The starting design was a helical minibinder of 74 residues, set against a sigma-70 family RNA polymerase sigma factor from Bacillaceae.

Target sequence: MKGLNKYEQAYKLETEGGVTRFLEDVTKLQEARFYAADLAISDLLIDFDIAMKRALTERQRQVIQLSYFKDMKQSAVAEALGLTQQTVQEHRKKAIKNIAAYHAEEIVKVGDDE

Starting design: MTYMERELLKAISILEELGSEEAKAYKRLAKKVLEFYREDAADGITMDEYMEIEDRLAFVQNAVERLQAEKAAQ

Predicted starting complex, target first:
């Protein structure tokens, strides 16, 4: 229930690879939340939204939202934001690193069971 | 106090009174949604963000209604 639900264990959000896997799956997770009324998925998604709000600049968050939550290709994201594709890629990479760092710090703060 | 805050706080209060482990889990979720709403509203909430938060409120409210009905049926 609290702490490491099965989805948190599967993604390992304290790592850049884990954050990337989560983001690649996020639309499927949103569909599962919508249809299954799954508390564990709902908890995972709100925790991730909070992480993005706290760890990212506005521009980094925009890039993540368009790239993964709206499933837009990098060129379309660049056009929508008035950026080059290279700049979009840099924002995306930095965002993933920042989200992973946020989760790594949260692990240190948890102490025990929550 | 806004509609969103009022409804989330109401749900949290009911879940606290119910006190079961499932109610505690939904209370934690509702508190996270309220925290996110307050932080986001301070920066200027977008329509897309507001609609997402409203969906999460509805999710919590449906759980509250189910848990209340289950307790009344005991």
């Amino acid at each position: 229930m609290k702490g490491l639900n099965k989805y948190e264990q599967a993604y390992k959000l304290e790592t850049e690879g884990g954050v990337t896997r989560f983001l690649e799956d996020v639309t499927k997770l949103q569909e599962a939340r919508f249809y299954a009324a799954d508390l564990a998925i709902s908890d995972l998604l709100i925790d991730f939204d909070i992480a993005m709000k706290r760890a990212l600049t506005e521009r980094q968050r925009q890039v993540i939202q368009l790239s993964y939550f709206k499933d837009m290709k990098q060129s379309a994201v660049a056009e929508a934001l008035g950026l080059t594709q290279q700049t979009v890629q840099e924002h995306r990479k930095k965002a993933i690193k920042n989200i992973a760092a946020y989760h790594a710090e949260e692990i240190v703060k948890v102490g025990d069971d929550e | 106090m806004t509609y969103m805050e009022r409804e989330l706080l109401k749900a949290i209060s009911i879940l606290e009174e119910l006190g079961s482990e499932e109610a505690k889990a939904y209370k934690r979720l509702a508190k996270k949604v309220l925290e996110f709403y307050r932080e986001d509203a301070a920066d200027g909430i977008t329509m897309d963000e507001y609609m997402e938060i409203e969906d999460r409120l509805a999710f919590v409210q449906n759980a509250v209604e189910r848990l209340q009905a289950e307790k009344a049926a005991q």

All structures and binding effects described here were predicted by computer, and none was measured.

The binder's second helix lay along a helical stretch of the target. Binder residues Y26, L29, V33 and F36 covered a largely nonpolar strip that included target L39, I46 and I50. Beside them, binder K32 paired with target D43 and D47, while binder E35, E39, D40 and D43 formed salt bridges to target K53 or R54. From the third helix, F59 rested on target A37 and S42, and D48, E49, E52 and R56 paired with target K70, R61, R33 and D49, respectively. Each variant was compared with the working design, meaning the best sequence up to that point.

The L29Y substitution, in the second helix, seemed to help predicted binding greatly. Leucine had touched target L39, S42 and I46. Tyrosine kept these neighbours and also reached target D43. Elsewhere, binder R56 gained a hydrogen bond to the backbone of target S42 and lost contact with target L45. A broad ring with a polar edge probably suited this patch, where nonpolar and polar side chains lie together. The variant became the working design.

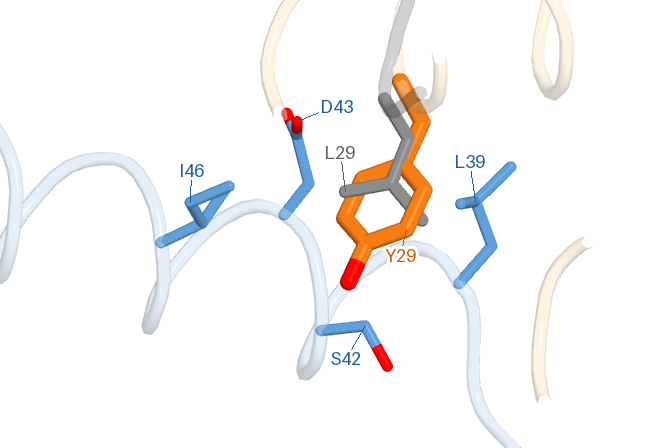
L29Y beside target L39, S42, D43 and I46, with the old side chain in gray, the new one in orange and the target's residues in blue. Here and below, any dashes link polar atoms that lie close in one sampled model; the text counts only contacts that most of the models share.

The expected effect of Y29R on affinity was strongly detrimental. The variant could not be placed reliably on the target, so its contacts were unknown. Arginine might in principle have paired with target D43, but a flexible, charged chain was presumably a poor replacement for a ring lying against target L39 and I46.

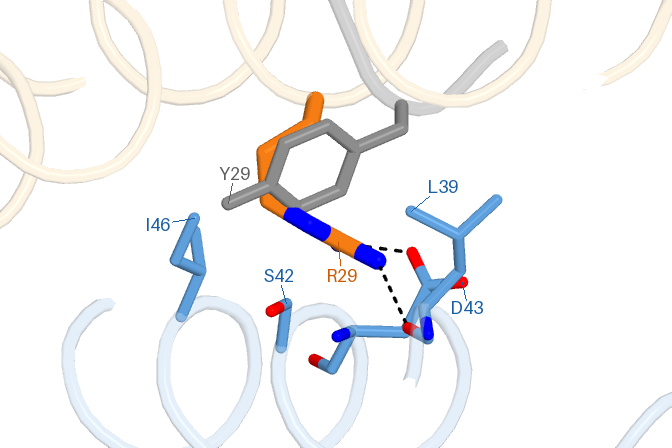
Y29R, shown with target L39, S42, D43 and I46.

The binder bearing E39L, farther along the second helix, outperformed the working design in the prediction. Glutamate had formed a salt bridge with target R54, whereas leucine lay against both K53 and R54. Binder E35 and D40 also settled against target I50 and K53, respectively, although the bridge from binder E49 to target R61 disappeared. Lysine and arginine carry their charges on long hydrocarbon stems, and covering those stems may have been worth more than the ion pairs. E39L was carried forward with L29Y.

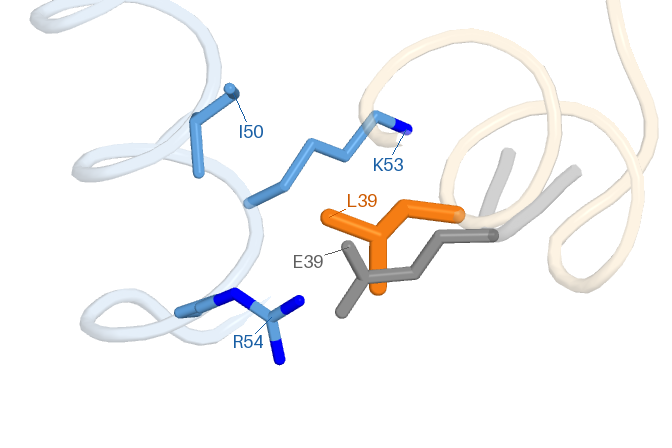
E39L, shown with target I50, K53 and R54.

With Y26K installed, the design was predicted to be a far inferior binder. Lysine still touched target L39, as tyrosine had, but binder F59 lost its contact with target S42. The likely difficulty was the quality of the packing, since a slender, charged side chain covers a leucine less well than an aromatic face does.

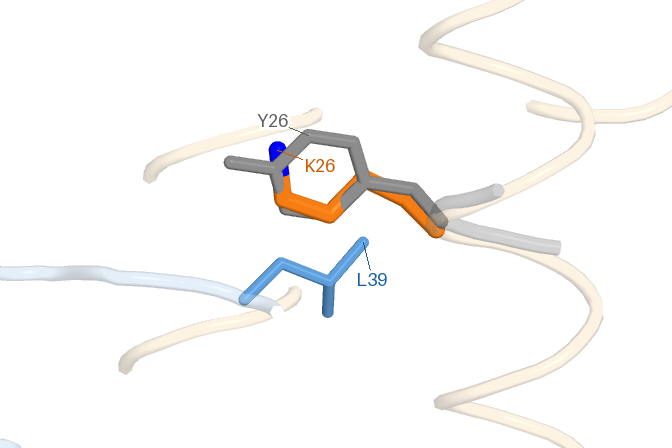
Y26K beside target L39.

The D48E substitution, in the third helix, seemed to do nothing for computed binding. In the working design, the aspartate no longer held steadily to the target, and the longer glutamate restored the salt bridge to target K70. Such a pair may have earned little because water competes well for exposed charges. The working design kept D48.

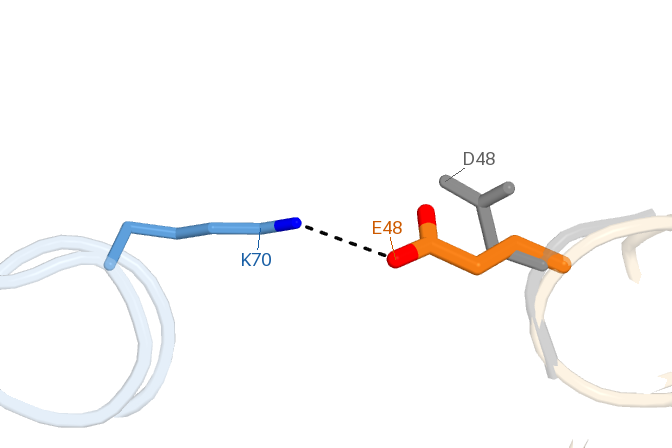
D48E beside target K70.

The modelled effect of the binder substitution D43P on affinity was detrimental. This second-helix aspartate had been pairing with target K53 and R61, and proline made no lasting contact in its place. Proline also lacks the backbone amide hydrogen used in helical hydrogen bonding, so the cost could have come from lost charge, a disturbed helix or both.

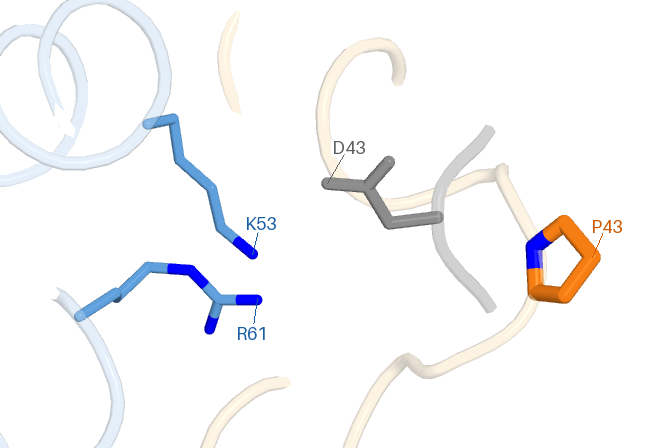
Binder D43P, shown with target K53 and R61.

The variant bearing Y29H was predicted to perform like the working design. Histidine touched the same target residues as tyrosine, namely L39, S42, D43 and I46, and added a hydrogen bond to D43. This suggested that a flat ring spanning the patch mattered more than the identity of the ring. With no clear gain, tyrosine stayed.

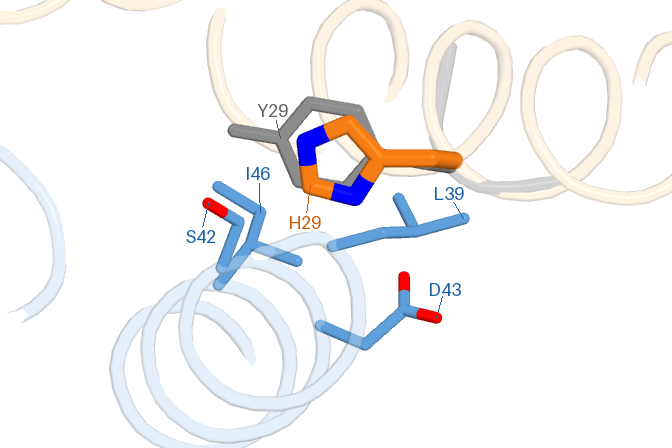
Y29H among target L39, S42, D43 and I46.

With E35Y in its second helix, the design was expected to be an equivalent binder. Glutamate had touched target I50 and formed a salt bridge with R54. Tyrosine lay against both and hydrogen-bonded to R54, while binder D43 gained packing against target K53. One way of holding the arginine had apparently been exchanged for another of similar worth, and E35 was retained.

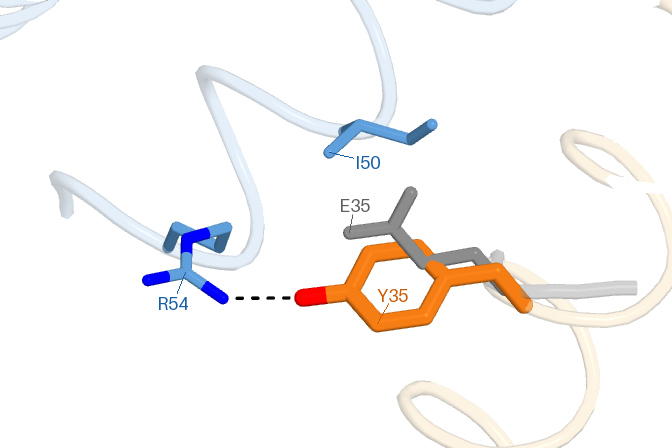
E35Y beside target I50 and R54.

The K32N substitution, near the middle of the second helix, seemed to hurt predicted binding. Lysine had stretched across target D43, I46, D47 and I50, forming salt bridges with both aspartates. Asparagine still touched the isoleucines but offered the acidic pair only a hydrogen bond to D47. A short, neutral amide probably could not replace a positive charge there.

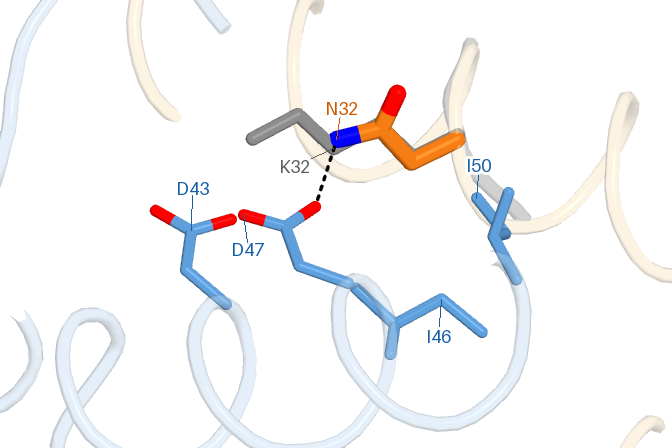
K32N, shown with target D43, I46, D47 and I50.

For K32Y, the computed effect on affinity was severely detrimental. No dependable arrangement of the complex emerged, so the new contacts could not be read. Tyrosine necessarily removed the charge that had paired with target D43 and D47, and its rigid ring may also have fitted badly where the flexible lysine had lain.

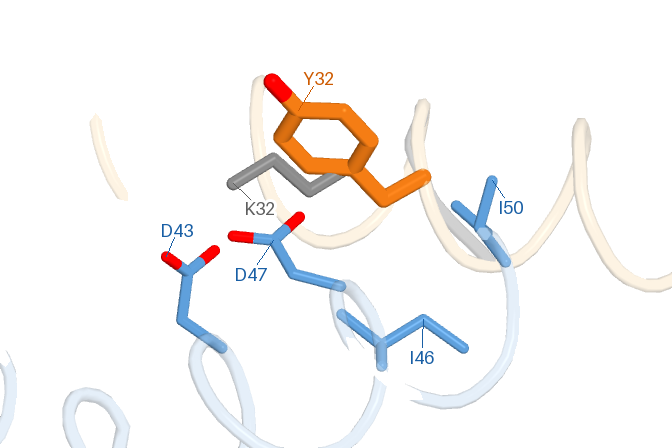
K32Y laid onto the working design's pose, with target D43, I46, D47 and I50.

The binder bearing Y26W matched the working design in predicted binding. Tryptophan rested on target L39 just as tyrosine had. Taken with the lysine variant, this suggested that the position called for a broad aromatic surface but gained nothing from a larger one. Y26 remained in place.

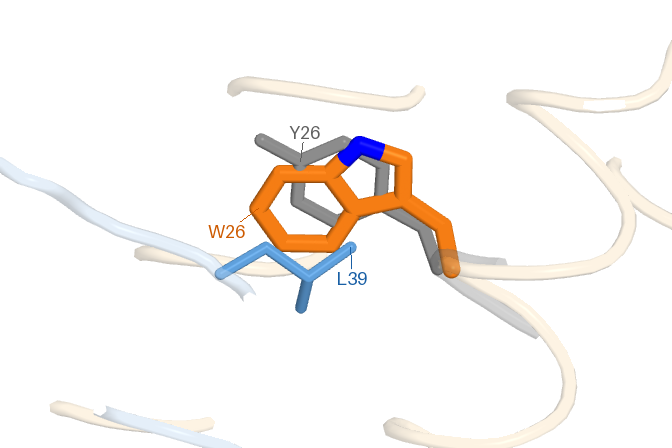
Y26W beside target L39.

With Y29V installed, the design was modelled as a much poorer binder. Valine kept contact with target L39 and D43 but no longer reached S42 or I46. Its short, branched side chain probably left much of the patch uncovered, and its modest preference for helices may have added to the cost.

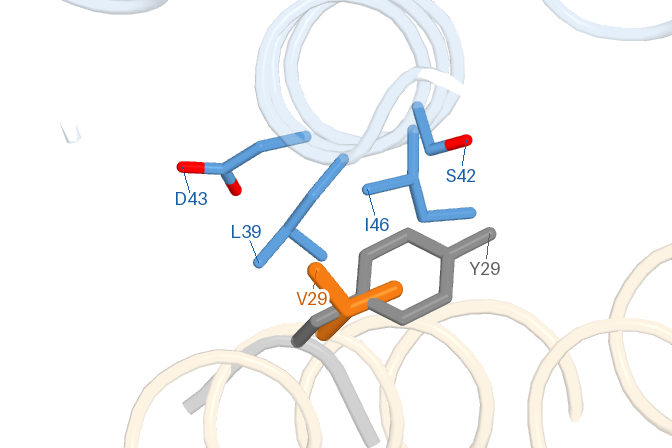
Y29V, shown with target L39, S42, D43 and I46.

The Y29N substitution appeared to weaken computed binding. Asparagine hydrogen-bonded to target S42 and D43 and still touched L39, but it lost I46. Satisfying the polar part of the patch was apparently not enough, whereas histidine, also polar, had covered the whole of it.

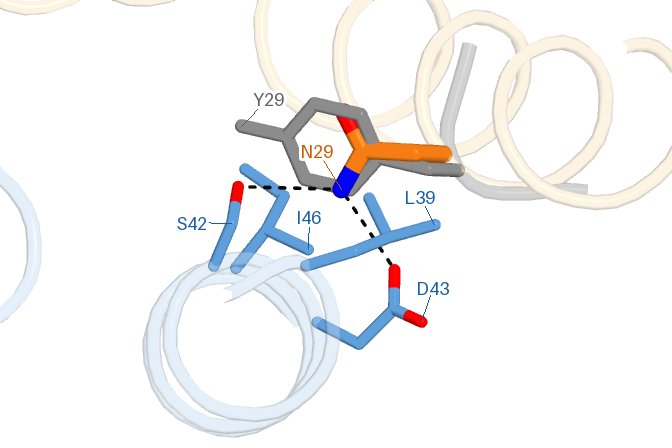
Y29N among target L39, S42, D43 and I46.

The predicted effect of the binder substitution L39F on affinity was unfavourable. Leucine had touched target K53 and R54, but phenylalanine touched only K53. Packing was also lost between binder K32 and target D47, binder E35 and target I50, and binder D40 and target K53, although binder D55 newly met target F34. The bulkier ring may have shifted the second helix from its seat. Leucine was kept.

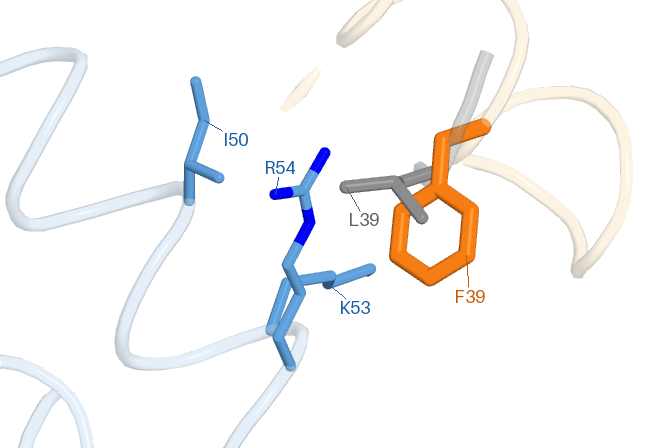
Binder L39F, shown with target I50, K53 and R54.

The variant bearing E35M fell short of the working design in predicted binding. Methionine preserved the contact with target I50 but gave up target R54. Since glutamate and tyrosine had both engaged that arginine and fared alike, a polar partner for it seemed to be the useful feature at this position.

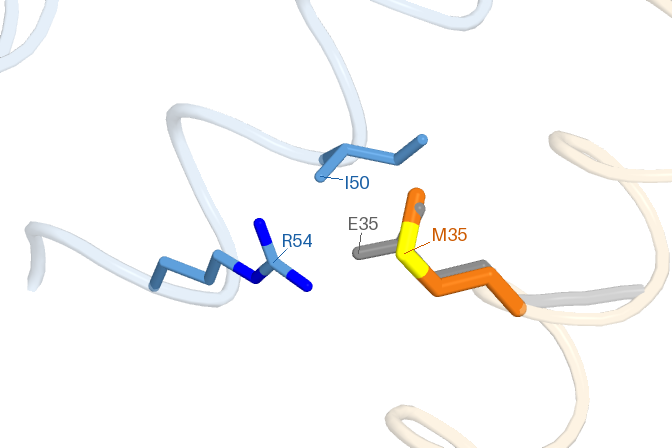
E35M beside target I50 and R54.

With F36L in its second helix, the design was expected to be a superior binder. Phenylalanine had lain against target I46, D49, I50 and K53. Leucine kept all but K53, and binder R56 gained packing against target R33. These contacts did not clearly explain the gain, though the smaller side chain may have let the helices fit together more comfortably. The substitution was kept.

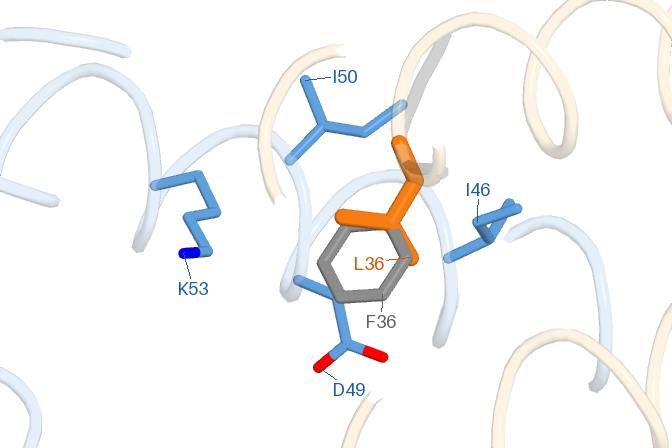
F36L, shown with target I46, D49, I50 and K53.

The best design of the series thus carried L29Y, F36L and E39L. It ranked far above the starting design in predicted binding, and its interface was modelled with confidence.

Final design: MTYMERELLKAISILEELGSEEAKAYKRYAKKVLELYRLDAADGITMDEYMEIEDRLAFVQNAVERLQAEKAAQ

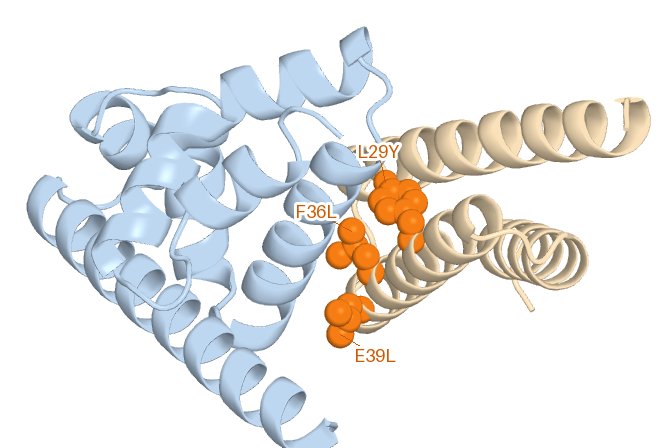
The whole final complex, with the target in pale blue, the binder in pale orange and the side chains from L29Y, F36L and E39L as orange spheres.

Overall, the predictions favoured a binder helix that covered the target's L39, I46 and I50 while answering the charges on either side. At binder position 29 they preferred a ring, tyrosine or histidine, reaching from target L39 to I46, and at position 26 an aromatic face, tyrosine or tryptophan, over target L39. Leucine was preferred to phenylalanine both at position 36, against the target's isoleucines, and at position 39, against target K53 and R54.

Around this core, the predictions favoured lysine at binder position 32 for target D43 and D47, glutamate or tyrosine at position 35 for target R54, and aspartate over proline at position 43 for target K53 and R61. Binder V33, D40, E49, E52, R56 and F59 also contacted the target in the final model but were never varied, and an added salt bridge from position 48 brought no expected benefit. The choices to avoid in the binder were short side chains or arginine at 29, lysine at 26, loss of the positive charge at 32, a side chain at 35 that let go of the target's arginine, phenylalanine at 36 or 39, and proline at 43.